Substitutions in a nanobody designed against dynein light chain

Target, a eukaryotic dynein light chain: MSLRKIIIKHLDMSQEMQKDALDIASQALDKFCIEKHIAAYIKKEFDKKYGPFWHCVVGRNFGSCVTHKANHFIYFYLSQIAILLFKAD

Starting nanobody: QVQLVESGGGLVQAGGSLRLSCAVSGRTSSIFSVGWFRQAPGKEREFVAGIILNIGYTYVADSAKGRFTISRDNAKNSVYLQMDSLKPEDTALYYCAADADRGVVDFAPAEGYDYWGQGTQVTVSS

Structure prediction before any mutation:
């Protein structure tokens, strides 16, 4: 799978975290094919690096409406996979 | 306008290393991503590596994974390609290219880049 195409739909996140979100999502897509496992990997890595409790949704086409903590939200596509990653509190 | 100038090319023995530099000047704040491409005589231009400047996210082509590293120095408006474990097959004219399109990055297609340098020659002897 080519991980060369990136579309950022919406973000409120530091540059360091944005890089980590893209890096960790790329790692997850290299390791897993099932969207639930991709989401779990990303959430766990962010909890480890930035503290709990992150939430992650992975799919091809979904709507979302969430409340998030300031500077703790990104919604992007990597390849054709949509990734929503945020911290509520 | 934006201008790109590559440097750091040269002759190196197989297994050696080179670091290429891409100096970006002009309206540098308009540039979102930079890619490195290469073209050997008689071959099509191919993508090597790319970087999103503001966040430092990188993508490296399969042919260069594990050997080449792309990086940036935003204070110097420069992008670097560190090339290690060089092979004769890496011999090519290396170009840097820049894309001003925000929010969408597709690293590999050359047509996605608005600005191009003149290239720097890398020659790897066996």

The site comprises the target's N-terminal loop (Met1 to Lys5), strand residues Ile6 to Ile8 and Leu11, and a helix face running from Gln15 to Ser26. In the starting binder, Ile55 and Tyr57 of CDR2 meet the helix, Tyr59 meets the loop, and CDR3 pairs with the loop and strand through backbone hydrogen bonds. Numbering is sequential along each chain and follows no antibody scheme. All structures and outcomes are computed, and none has been confirmed by experiment.

1. Owing to Y59L, A108V and P109Q, the complex is predicted to weaken greatly. In the starting binder, Tyr59 rests against target Leu3 and Arg4, Ala108 also meets Arg4, and Pro109 grazes it. The variant cannot be placed reliably on the target, so its contacts are unknown and no single substitution can be blamed.

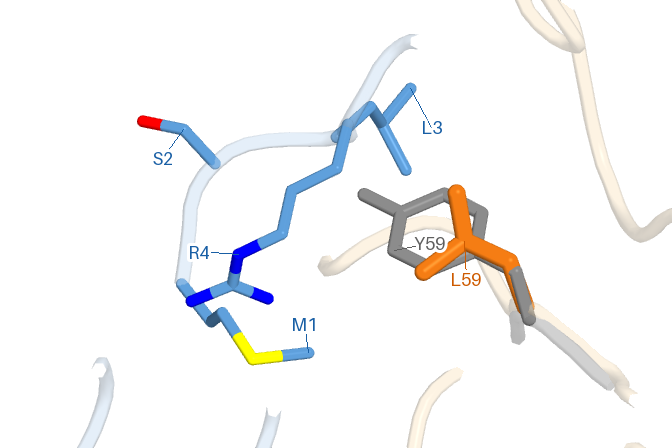
Y59L is shown beside target Met1 to Arg4, with the old side chain gray, the new one orange and target residues blue. Each close-up shows one of several predicted models, with close polar atoms joined by dashes; only those that persist from model to model count as bonds in the text.

2. The combined N54S, I55L and G56E change severely hurts predicted binding. Binder Ile55 originally lies against target Gln15, Gln18 and Lys19, while its two neighbours only brush the helix. No dependable binding mode emerges. Reshaping residue 55 or losing the flexible glycine could each disturb CDR2.

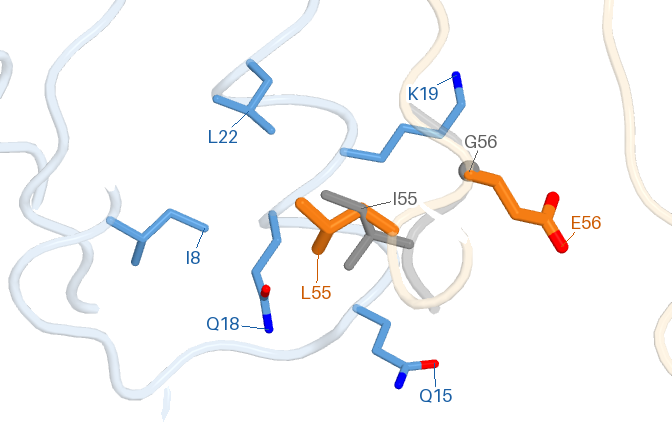
I55L and G56E are laid onto the earlier design's pose, near target Gln15, Gln18 and Lys19.

3. G56N, V105G and A108L: modelled binding deteriorates sharply versus the running best, still the starting design. Binder Val105 originally shares a backbone hydrogen bond with target Ile6. Glycine could make that segment too flexible to pair well, but the variant's placement is uncertain and the other substitutions may contribute.

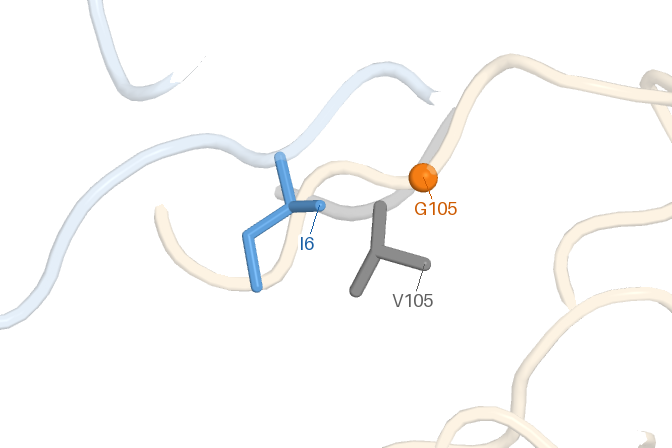
V105G is shown beside target Ile6.

4. Introducing G103Y, A108G and P109R increases predicted affinity, and this variant becomes the running best. Binder Tyr103 keeps the backbone hydrogen bond that glycine made with target Ile8. Contact with target Arg4 diminishes: Gly108 only grazes it, Arg109 has no stable partner, and binder Asp106 loses its salt bridge to it. These changes do not explain the gain.

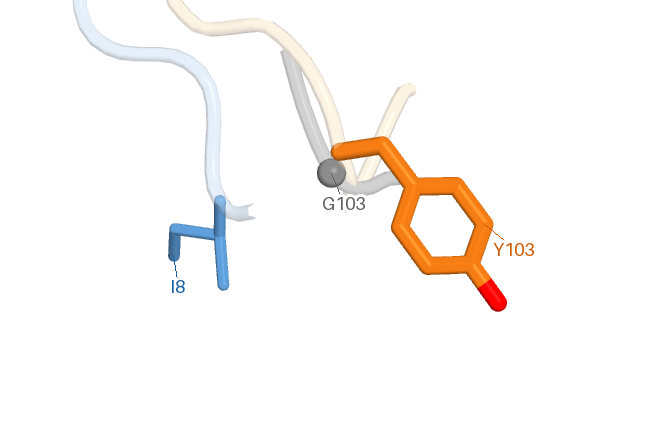
G103Y is shown beside target Ile8.

5. R102K is about neutral for predicted binding and is not carried forward. Arginine and lysine are both positively charged, and each only brushes target Ile8. Binder Tyr59 loses its contact with target Leu3 at no evident cost.

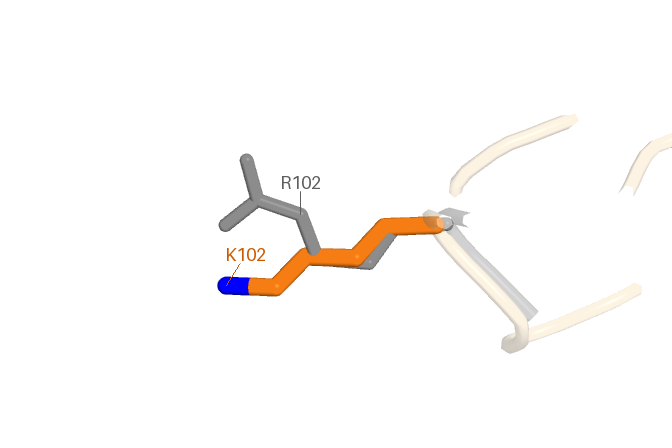
R102K is shown with no target residue close enough to draw.

6. Owing to I55D, the modelled complex weakens greatly and has no reliable arrangement. Binder Ile55 probably covers the hydrocarbon portions of target Gln15, Gln18 and Lys19. Aspartate is shorter and costly to remove from water, which may explain why it does not suit this patch despite the nearby lysine.

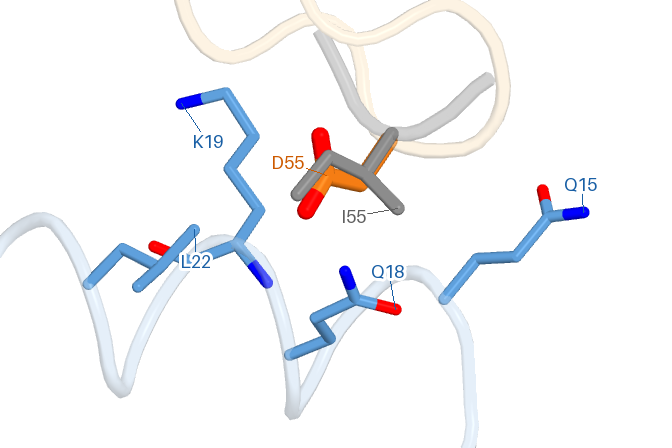
I55D is shown beside target Gln15, Gln18, Lys19 and Leu22.

7. The G56S, Y57I and Y59L change badly hurts computed binding. In the running best, Tyr57 lies against target Ile6, Leu22 and Asp23 and hydrogen-bonds to Ser26, while Tyr59 covers target Ser2 to Arg4 and hydrogen-bonds to Ser2. Losing both rings plausibly strips CDR2 of much of its support, although the new contacts cannot be assigned.

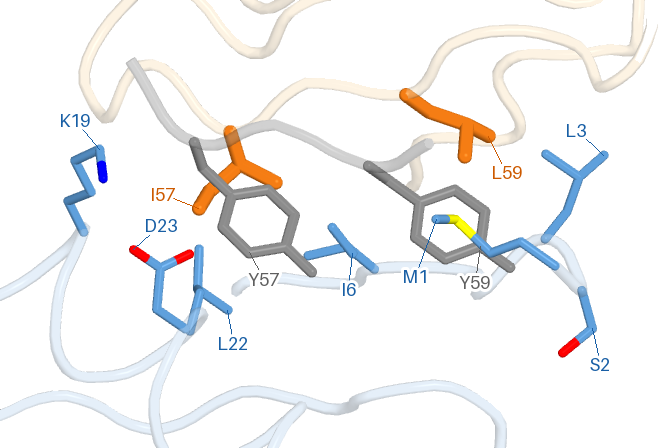
Y57I and Y59L are shown near target Leu3, Ile6, Leu22 and Asp23.

8. I52F, G56E and Y59I: predicted binding deteriorates steeply versus the running best. Binder Ile52 and Gly56 make only marginal contact, so larger residues might crowd the interface, and isoleucine cannot reproduce a hydrogen bond from the tyrosine side chain to target Ser2. Without a trustworthy model of the complex, these remain possibilities.

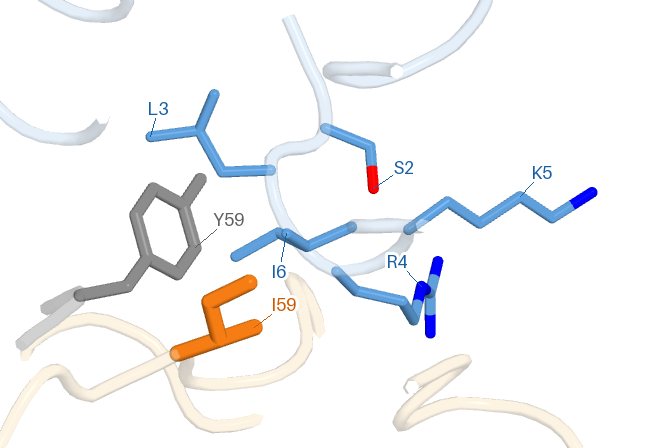
Y59I is shown beside target Ser2 to Ile6.

9. Introducing Y59R greatly increases predicted affinity, giving a new running best. Where tyrosine engaged only the target's loop, Arg59 lies along Met1 and Leu3 and also reaches the helix, forming a salt bridge with Asp23 and a hydrogen bond with Ser26. Its length and charged tip appear well suited to spanning the two regions. Elsewhere, binder Asp62 gains a hydrogen bond to the target Met1 backbone and Val105 settles against target Ile6, while Phe107 loses its backbone bond to target Arg4.

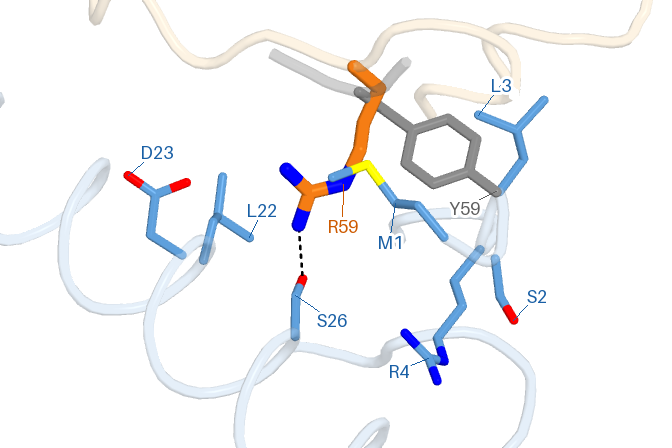
Y59R is shown near target Met1, Leu3, Asp23 and Ser26.

10. The combination of I55D, R59N and V105N is strongly unfavorable for predicted binding. It removes the charge that pairs with target Asp23 and puts polar groups where hydrocarbon met the helix and target Ile6. No credible placement results. I55D was damaging alone in variant 6 and may be sufficient here.

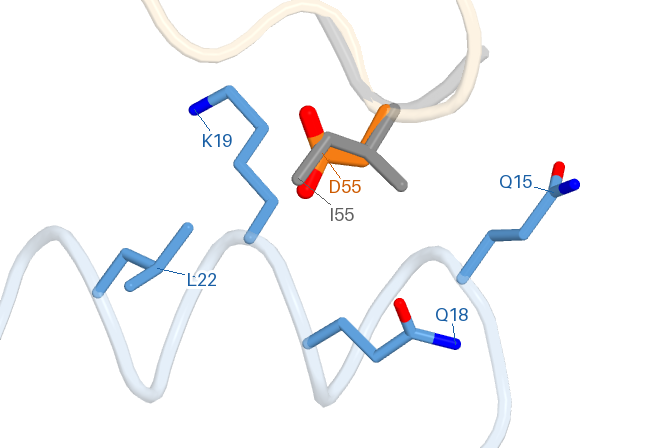
I55D is laid onto the earlier design's pose, near target Gln15, Gln18, Lys19 and Leu22.

11. With F32Y, the complex is predicted to stay about as strong as before, and the running best is unchanged. Neither ring at this CDR1 position makes a lasting contact with the target, so the added hydroxyl apparently has nothing to engage.

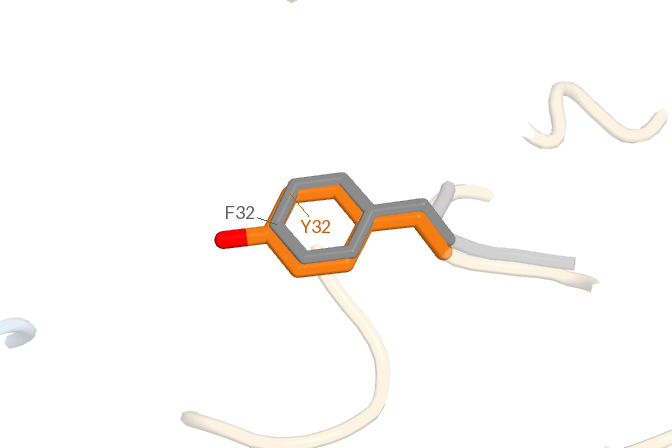
F32Y is shown with no target residue close enough to draw.

12. The Y57F, D101R and G112A change helps predicted binding, and all three substitutions enter the running best. Binder Phe57 keeps the ring's contacts with target Ile6, Leu22 and Asp23 but gives up the hydrogen bond to Ser26, suggesting that the hydroxyl is dispensable here. Binder Tyr103 now also presses against target Ile8. Positions 101 and 112 have no stable target contact before or after, but indirect effects are possible, so the credit cannot be divided.

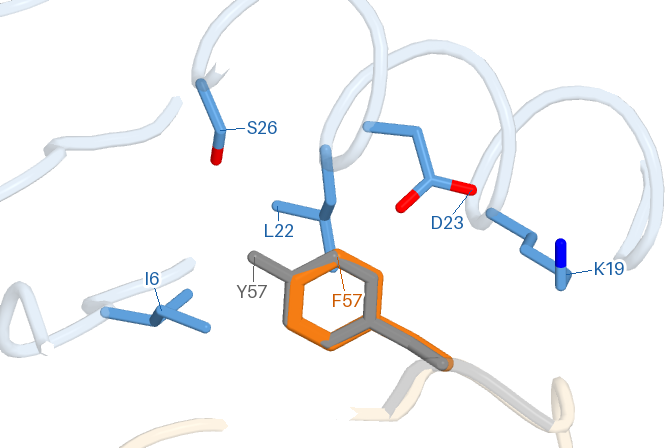
Y57F is shown near target Ile6, Leu22, Asp23 and Ser26.

13. V105L: computed binding deteriorates sharply versus the running best. Leucine retains both the backbone hydrogen bond and the close contact with target Ile6, but neighbouring binder Val104 loses its hold on target Ile7. The longer side chain may displace the paired strand, and leucine also favors an extended backbone less than valine does.

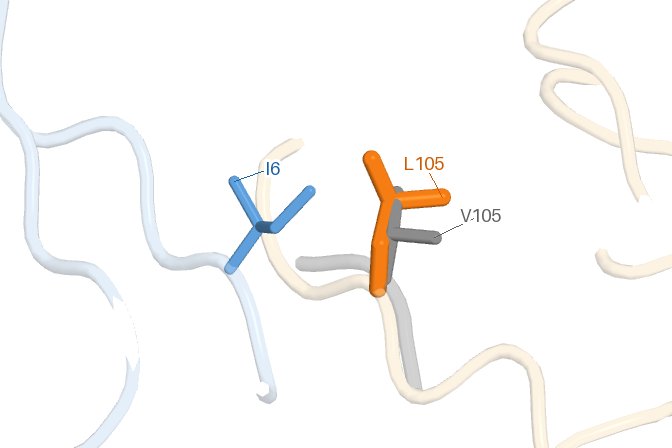
V105L is shown beside target Ile6.

14. Introducing R59I decreases predicted affinity. Isoleucine still meets target Met1 and Leu3, but the salt bridge to Asp23 and the hydrogen bond to Ser26 disappear, and binder Val105 no longer nestles against target Ile6. Nonpolar contact therefore seems to supply only part of arginine's contribution.

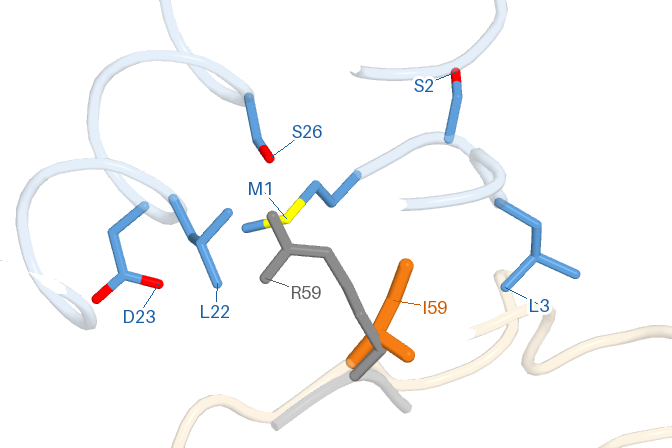
R59I is shown near target Met1, Leu3, Asp23 and Ser26.

15. F57I is strongly unfavorable for modelled binding. Isoleucine keeps target Leu22 and picks up Lys19, but loses Ile6 and Asp23. Binder Ile55 and Val105 also loosen from target Lys19 and Ile6, respectively. A broad, flat ring apparently bridges strand and helix in a way that a compact branched side chain cannot.

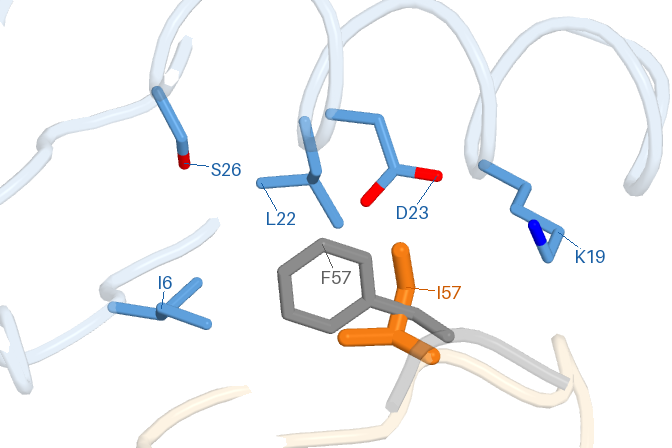
F57I is shown near target Ile6, Lys19, Leu22 and Asp23.

16. Owing to N54L, R59A and V105A, the complex is expected to weaken. Binder Leu54 gains fuller contact with target Gln15, and Ala105 preserves valine's interactions with target Ile6. Ala59, however, merely grazes target Leu3 and loses Met1, Asp23 and Ser26. That loss is the likeliest cause, in keeping with variant 14, though it is not isolated here.

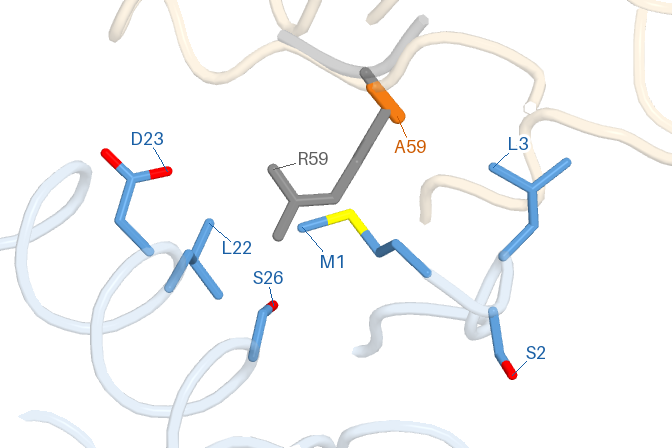
R59A is shown near target Met1, Leu3, Asp23 and Ser26.

17. The N54M, Y103F and V105L change severely hurts predicted binding. In the running best, Asn54 brushes target Gln15, Tyr103 lies against target Ile8 and Leu11, and Val105 pairs with target Ile6. The variant's geometry is too uncertain to interpret. Because V105L was very harmful alone, the result says little about the other two substitutions.

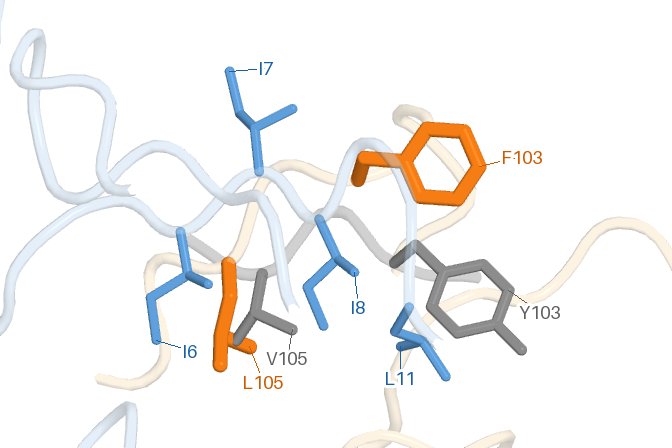
Y103F and V105L are shown beside target Ile6, Ile7, Ile8 and Leu11.

The best design overall is variant 12, which is predicted to bind far better than the starting nanobody. It carries Y57F, Y59R, D101R, G103Y, A108G, P109R and G112A.

Final sequence: QVQLVESGGGLVQAGGSLRLSCAVSGRTSSIFSVGWFRQAPGKEREFVAGIILNIGFTRVADSAKGRFTISRDNAKNSVYLQMDSLKPEDTALYYCAADARRYVVDFGRAEAYDYWGQGTQVTVSS

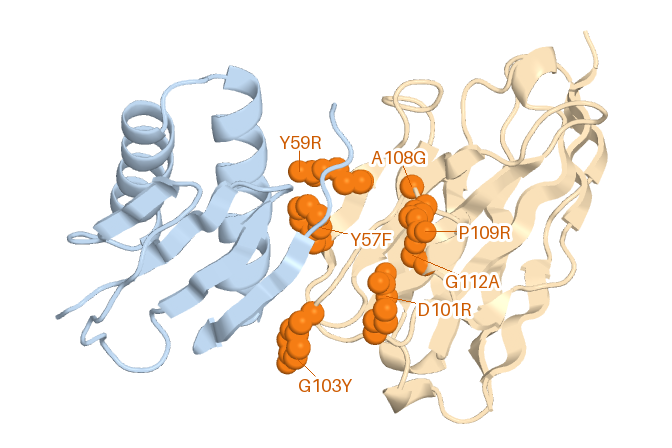
The whole final complex is shown with the target pale blue, the binder pale orange and the side chains that differ from the start as orange spheres.

Against this target, the predictions favor a binder that holds the helix with CDR2 and pairs with the strand through CDR3. In CDR2, they favor nonpolar isoleucine at 55 against target Gln15, Gln18 and Lys19, and an aromatic ring at 57 across target Ile6, Leu22 and Asp23. Arginine at 59 is the clearest single gain, linking target Met1 and Leu3 to Asp23 and Ser26. Framework Phe47 also meets target Leu3, although it was never varied.

In CDR3, the favored design forms backbone hydrogen bonds from Tyr103 to target Ile8 and from Val105 to target Ile6, with Val104 against target Ile7 and Asp106 against target Lys5. Compact valine suits position 105, whereas the benefit of tyrosine at 103 was never isolated. The predictions argue against aspartate at 55, isoleucine in place of the ring at 57, shorter uncharged replacements for arginine at 59, and leucine at 105.